Interviewer: What is the target, and where does the binder sit?

Designer: The target is large ribosomal subunit protein bL27 from Mycoplasma. A helical minibinder of 65 residues lies against a patch of its strands and loops. All the complexes are models, and the binding outcomes are predictions drawn from them rather than measurements.

Interviewer: The target sequence is: MFDLQFFASKKGVGSTKNGRDSRPKYRGAKLSDGQFTNAGQIIYRQKGNVIYPGKNVGQGNDFTLFALKSGWVRYEPFGKGKKRVLVLENR

The starting binder is: DERERQKYNFIVQTIRSVMADYGYDEEDERLVEELTRRAREALRNTDGIAEIVRVAREVAEAALQ

Here is the predicted structure of the unmutated complex.
């Protein structure tokens, strides 16, 4: 968890030669429906609420969904055209 | 500062989840704050979300059993 990287760089100053990892962070499911997760693992990355947090699922300020306890990931319908993800204690 | 706010939010969400599992009112803010305080003490220099969630769970479970 060294997510403390503070990318406050100015254009054109020391950044024209970057040796940084340039791979963009991808969005989407990190864990599939039915997959086991440990507490604290990231389930889904998103820029807004495409998938909503359900039982045993927490959400960070960047809308990332993570497991609050160990269990099995389940995606399911949530209201009108929305989906949520939850973590079940049993399959 | 933003990192600390996010860490706090991970702890609180975990605490509320454990409280609900043990039959407590997850909106009992005094209990949330006390368990959060204990979890933060146990998480000195801890940075990983997985470790934060694990420790917060352990702290809350020990206190509520």
């Amino acid at each position: 968890m060294f997510d403390l990287q503070f990318f406050a760089s100015k254009k054109g100053v020391g950044s024209t030669k970057n040796g940084r990892d340039s791979r963009p962070k991808y969005r989407g499911a990190k864990l599939s429906d039915g997959q086991f997760t440990n507490a604290g693992q990231i389930i889904y990355r998103q820029k807004g609420n495409v998938i909503y947090p359900g039982k045993n699922v927490g959400q960070g300020n960047d809308f990332t969904l993570f497991a609050l306890k160990s269990g099995w990931v389940r995606y399911e319908p949530f209201g009108k055209g929305k989906k949520r993800v939850l973590v079940l204690e049993n399959r | 500062d933003e990192r600390e706010r996010q860490k706090y939010n991970f702890i609180v969400q975990t605490i509320r989840s454990v409280m609900a599992d043990y039959g407590y009112d997850e909106e009992d803010e005094r209990l949330v704050e006390e368990l959060t305080r204990r979890a933060r003490e146990a998480l000195r220099n801890t940075d990983g979300i997985a470790e934060i969630v694990r420790v917060a769970r352990e702290v809350a479970e020990a206190a509520l059993q």

What holds them together?

Designer: On binder helix 1, Asn9 hydrogen-bonds to target Asn61, Gln13 to the backbone of target Gln59, and Asp21 forms a salt bridge with target Lys69. Binder Phe10, Ile49 and Val53 gather around target Phe66, while binder Ser17, Val53 and Arg57 meet target Leu68.

Interviewer: Binder Gln6, on helix 1, grazes target Gly60, Asn61 and Asp62. What is the expected outcome of Gln6Met?

Designer: Greatly diminished binding is predicted. The binder can no longer be placed reliably, so its new contacts are unknown. This polar turn of the target may prefer an amide to a greasy side chain.

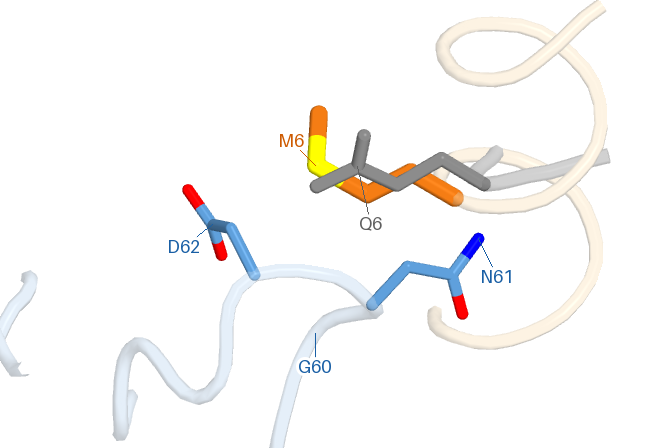
Gln6Met is overlaid on the earlier pose near target Gly60, Asn61 and Asp62, with the old side chain gray, the new one orange and target residues blue. Only one of the repeated predictions is pictured each time, with dashes for its possible hydrogen bonds; the text follows the consensus of the predictions, so the two can differ.

Interviewer: Binder Arg3 has no lasting target contact, and Ile49, on helix 3, rests against target Phe66. Does Arg3Gln + Ile49Met gain or lose affinity?

Designer: It is predicted to lose a great deal, and its placement is uncertain. Flexible methionine may fit the ring less well, but either mutation could be responsible.

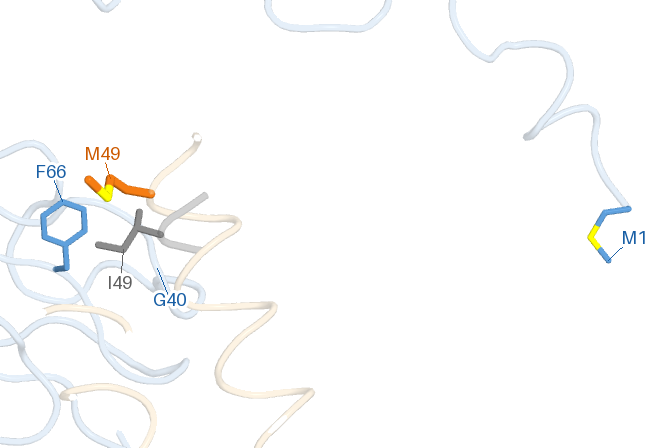
Ile49Met is shown with target Met1, Gly40 and Phe66.

Interviewer: What's the verdict on Arg3Trp + Gln6Trp, replacing that free arginine and the glutamine near target Asn61?

Designer: Unfavorable: much weaker predicted binding, with no dependable pose. Two large rings may be too bulky beside the target's turn.

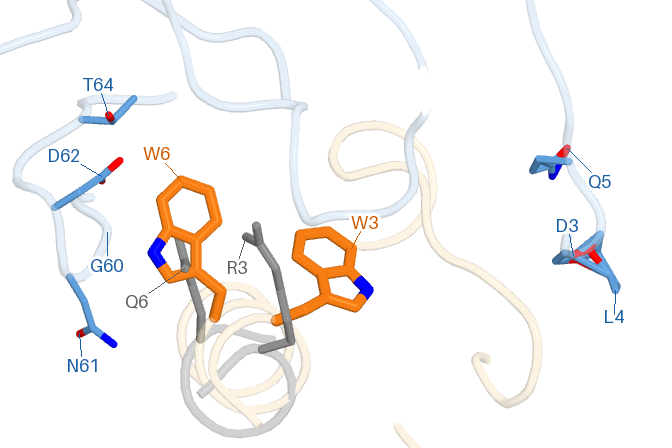
Arg3Trp + Gln6Trp is shown with target residues including Leu4, Gly60, Asn61 and Asp62.

Interviewer: Binder Asn9 bonds to target Asn61, and binder Ile49 meets target Phe66. Would Asn9His + Ile49Trp make the binder better?

Designer: Probably not; it looks far worse in the model, and the pose is unresolved. A disturbed hydrogen bond or crowding at target Phe66 could account for it.

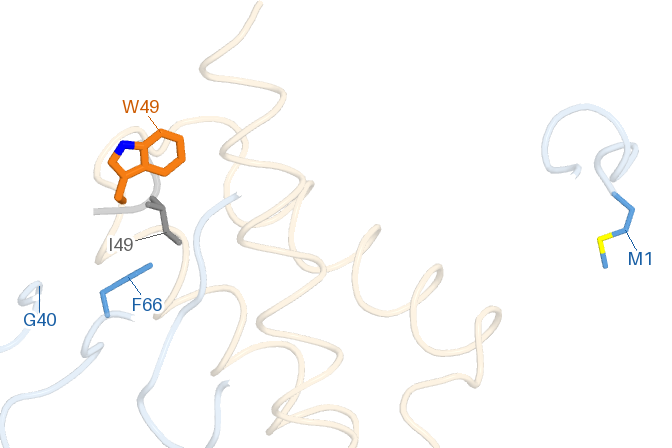
Ile49Trp is shown with target Met1, Gly40 and Phe66.

Interviewer: Glu2Ser + Ile49Val changes a helix 1 glutamate that skims target Asn61 and shortens the side chain on target Phe66. Would poorer binding be expected?

Designer: Yes, weaker binding is predicted, again without a trustworthy pose. Valine may cover the ring less fully, though I can't separate that from losing the glutamate.

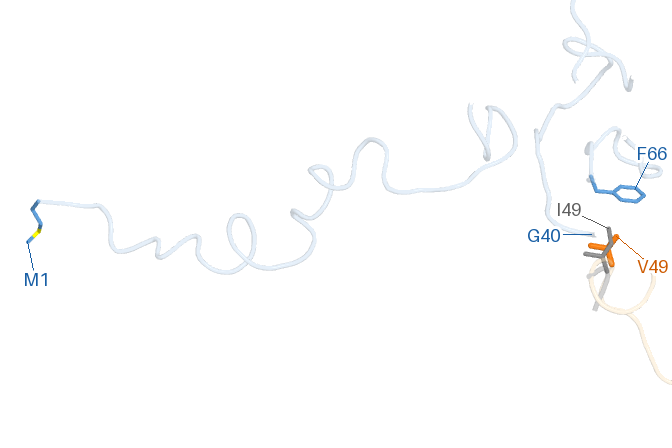
Ile49Val is shown with target Met1, Gly40 and Phe66.

Interviewer: Binder loop residues Thr46 and Gly48 make no consistent target contact. Could you check whether Thr46Glu + Gly48Tyr gives the target a stronger partner?

Designer: The prediction is a much weaker one, with no settled pose to explain it. Perhaps the loop leading into helix 3 needs glycine's backbone freedom.

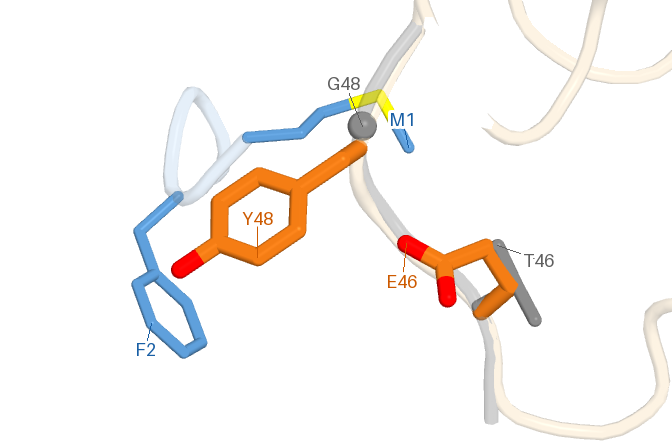
Thr46Glu + Gly48Tyr is overlaid on the earlier pose with target Met1 and Phe2.

Interviewer: On binder helix 1, Phe10 leans on target Phe66 and Ser17 on target Leu68. What do you expect from Phe10Ile + Ser17Val?

Designer: Diminished binding is expected, so the starting sequence remains the working design. Two packing positions change together, and the pose is too uncertain to show which matters.

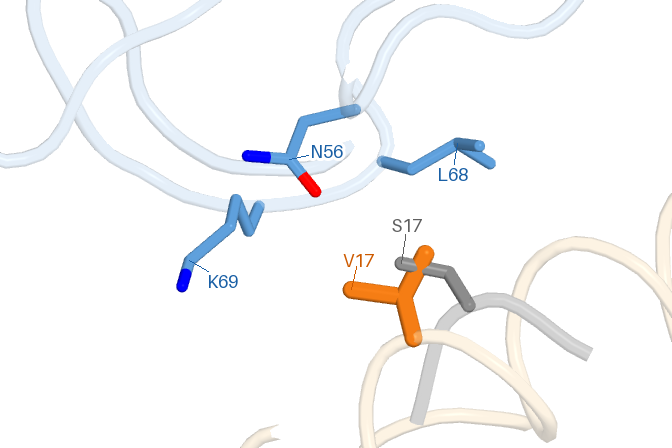
Ser17Val is shown with target Asn56, Leu68 and Lys69.

Interviewer: Binder Thr14, also on helix 1, only brushes target Leu68. Tell me whether Thr14Ala gains or loses affinity.

Designer: It gains predicted affinity and becomes the working design. Alanine touches that leucine just as lightly, but binder Gln6 now settles against target Asn61. Alanine favors helices and takes less room, so it may help helix 1 seat itself.

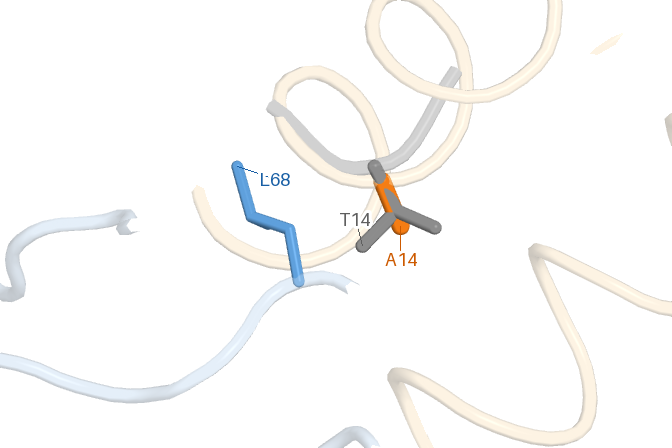
Thr14Ala is shown with target Leu68.

Interviewer: In this working design, binder Glu2 hydrogen-bonds to target Asn61, and binder Ile49 still meets target Phe66. What's the verdict on Glu2Asn + Ile49Leu?

Designer: Indifferent: no real predicted change, so it isn't kept. Binder Asn2 only grazes target Asn61, while Leu49 reaches target Ile42 as well as Phe66. A lost bond and added packing may cancel, or neither may matter much.

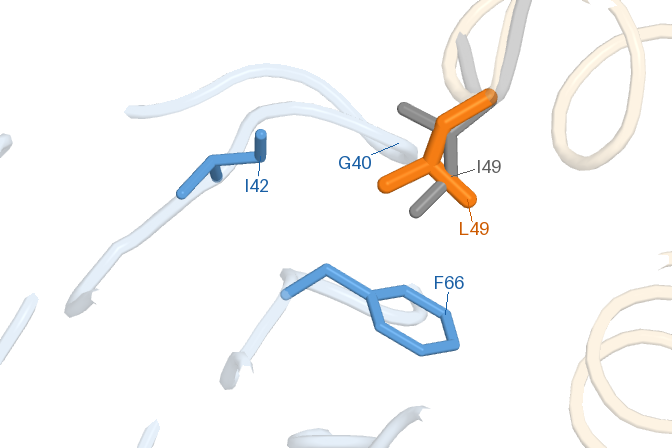
Ile49Leu is shown with target Gly40, Ile42 and Phe66, with the old binder overlaid on the new pose.

Interviewer: Would Phe10Ile + Thr46Val make the binder better? It replaces the ring against target Phe66 and a loop threonine with no regular partner.

Designer: The prediction says yes, and both mutations carry forward. Binder Ile10 keeps the contact with target Phe66, and Val46 stays unengaged. Binder Gln6 now lies against target Gly60 and hydrogen-bonds to the backbone of target Asn61, while the positive charges of binder Arg57 and target Lys69 are no longer close.

A smaller residue at position 10 may let the helix sit better. However, Phe10Ile also appears in the discarded design with Ser17Val, so it can't take the credit alone.

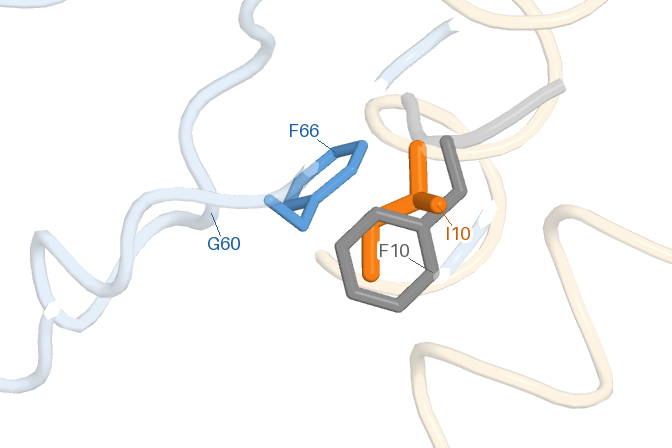
Phe10Ile is shown with target Gly60 and Phe66.

Interviewer: Neither Ile15 nor Ala20 on binder helix 1 holds a target contact. Would Ile15Val + Ala20Glu be expected to bind less well?

Designer: Yes, weaker binding is predicted, even though binder Glu20 gains a salt bridge to target Lys55. Exposed salt bridges often contribute little, and trimming Ile15 might loosen the binder's own packing.

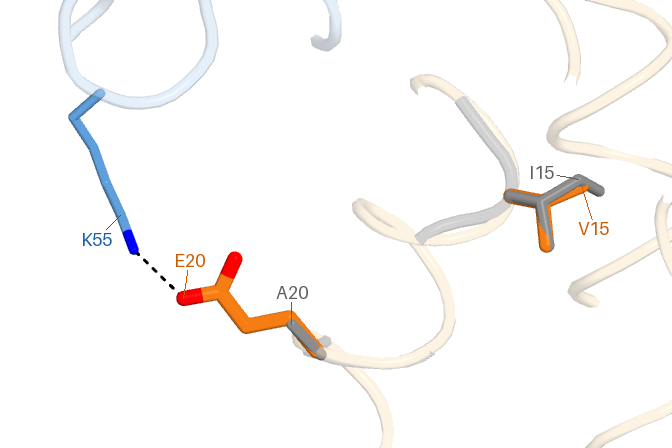
Ile15Val + Ala20Glu is shown with target Lys55, with the old binder overlaid on the new pose.

Interviewer: Gln6Met + Ala20Glu changes that same alanine and the glutamine now nestled against target Gly60 and Asn61. Is it a stronger partner?

Designer: No, a far weaker one is predicted. The bridge to target Lys55 appears again, but the binder shifts and its Met6 merely skims the turn. Methionine can't reproduce glutamine's hydrogen bond, which likely contributes.

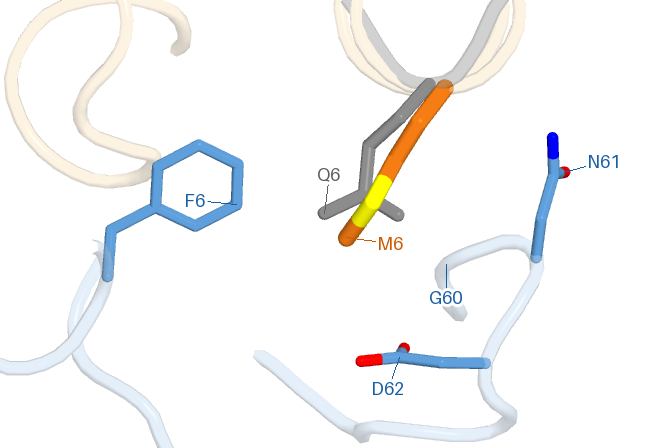
Gln6Met is shown with target Phe6, Gly60, Asn61 and Asp62, with the old binder overlaid on the new pose.

Interviewer: Binder Gln13 lies on target Gly58 and bonds to the backbone of target Gln59, while binder Ala14 brushes target Leu68. What is expected of Gln13Glu + Ala14Val?

Designer: Binding is predicted to diminish. Both positions keep their contacts, but the pose moves and binder Gln6 loses its packing against target Gly60. A charge against the strand may be costly, or valine, branched like the original threonine, may undo alanine's benefit.

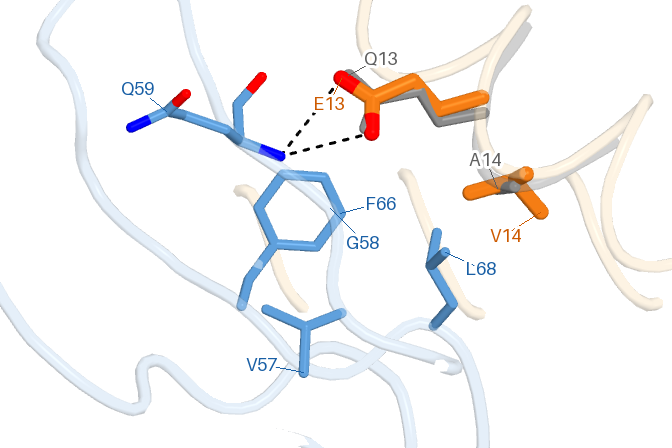
Gln13Glu + Ala14Val is shown with target Val57, Gly58, Gln59, Phe66 and Leu68.

Interviewer: Glu34, on binder helix 2, has no stable contact with the target. Does Glu34Ser gain or lose affinity?

Designer: Neither; predicted affinity is about the same, and the working design stands. Serine doesn't engage the target either, which probably explains it.

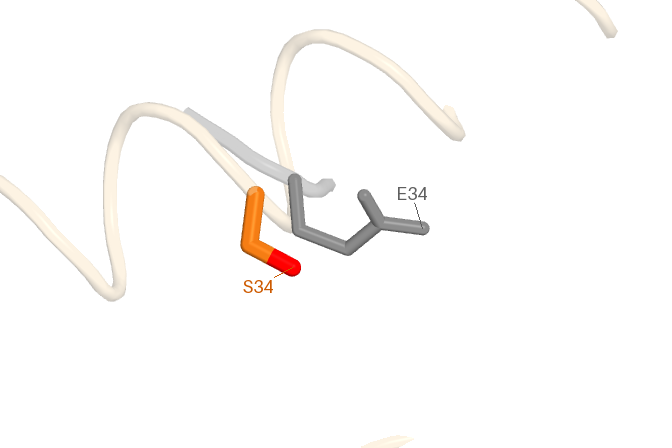
Glu34Ser is shown with no target residue close enough to draw.

Interviewer: Binder Asn45, in a loop, and Glu58, on helix 3, also lack regular target partners. What's the verdict on Asn45Gly + Glu58Ala?

Designer: Favorable: stronger predicted binding, and both are kept. Neither new residue engages the target, so contacts don't explain it. Glycine might ease the loop, or alanine steady the helix.

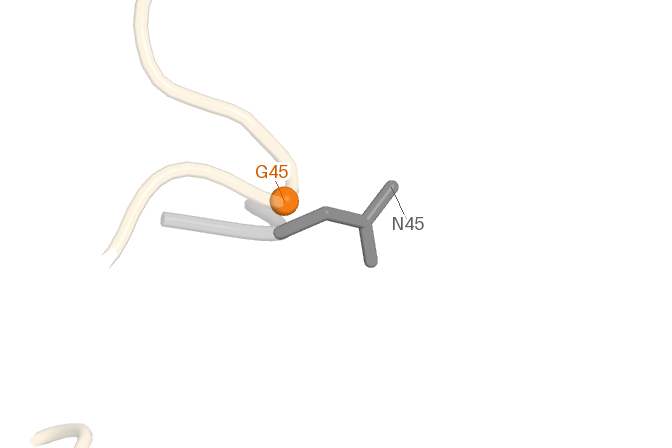
Asn45Gly is shown with no target residue close enough to draw.

Interviewer: Binder Gln6 still holds target Gly60 and Asn61, and binder Ser17 rests on target Leu68. Would Gln6Met + Ser17Val make the binder better?

Designer: Probably not; it is predicted to be far worse. Binder Val17 meets target Leu68 and Lys69, and binder Gln13 gains contact with that leucine. Binder Met6 still lies against target Asn61, but the backbone hydrogen bond and the packing on target Gly60 are gone. The added contacts apparently can't compensate, and valine may carry its own cost.

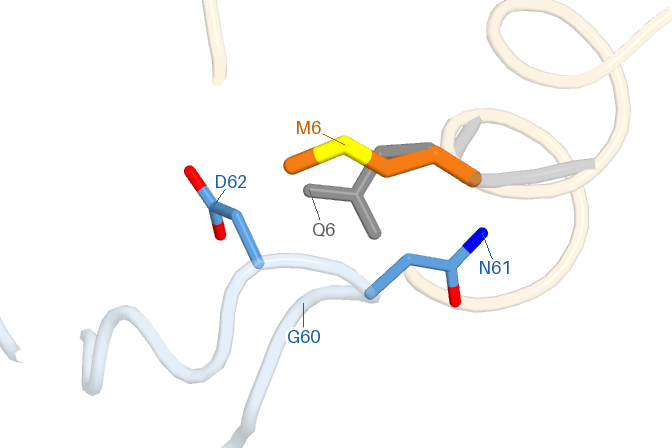
Gln6Met is shown with target Gly60, Asn61 and Asp62, with the old binder overlaid on the new pose.

Interviewer: Which design comes out best overall?

Designer: The one carrying Phe10Ile + Thr14Ala + Asn45Gly + Thr46Val + Glu58Ala. It is predicted to bind far better than the start, with a confidently modeled interface.

Its sequence is: DERERQKYNIIVQAIRSVMADYGYDEEDERLVEELTRRAREALRGVDGIAEIVRVARAVAEAALQ

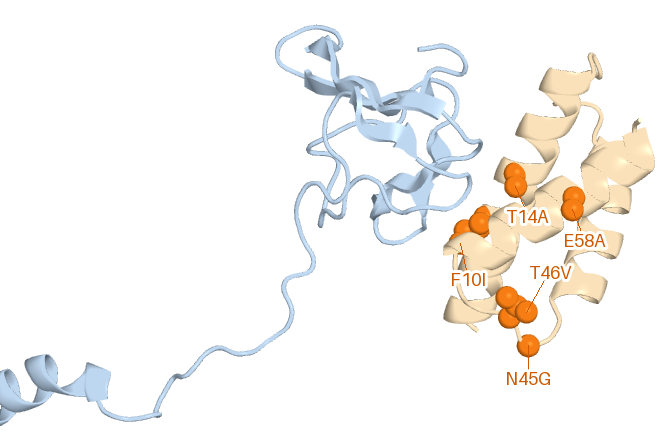
The final complex shows the target in pale blue and the binder in pale orange, with side chains that differ from the start as orange spheres.

Interviewer: So what does this target want from a binder?

Designer: The predictions favor neutral amides along helix 1, where binder Gln6, Asn9 and Gln13 hydrogen-bond to target Gln59 and Asn61, largely through the target's backbone. They also favor medium-sized aliphatic side chains around target Phe66: binder Ile10, Ile49 and Val53, with leucine apparently tolerated at 49. Small binder residues fit alongside, with Ala50 on target Gly40, and Ala14 and Ser17 by target Leu68. Binder Arg57 bonds to that leucine's backbone, and binder Asp21 pairs with target Lys69, though neither is varied here.

The clearest thing to avoid is methionine at binder position 6. On the less certain evidence of paired mutations, the predictions also disfavor tryptophan at 6 or 49, methionine or valine at 49, valine at 14 or 17, glutamate at 13 or 20, and tyrosine in place of Gly48. They favor preserving the hydrogen bonds to the target's backbone over trading them for extra packing or an outlying salt bridge.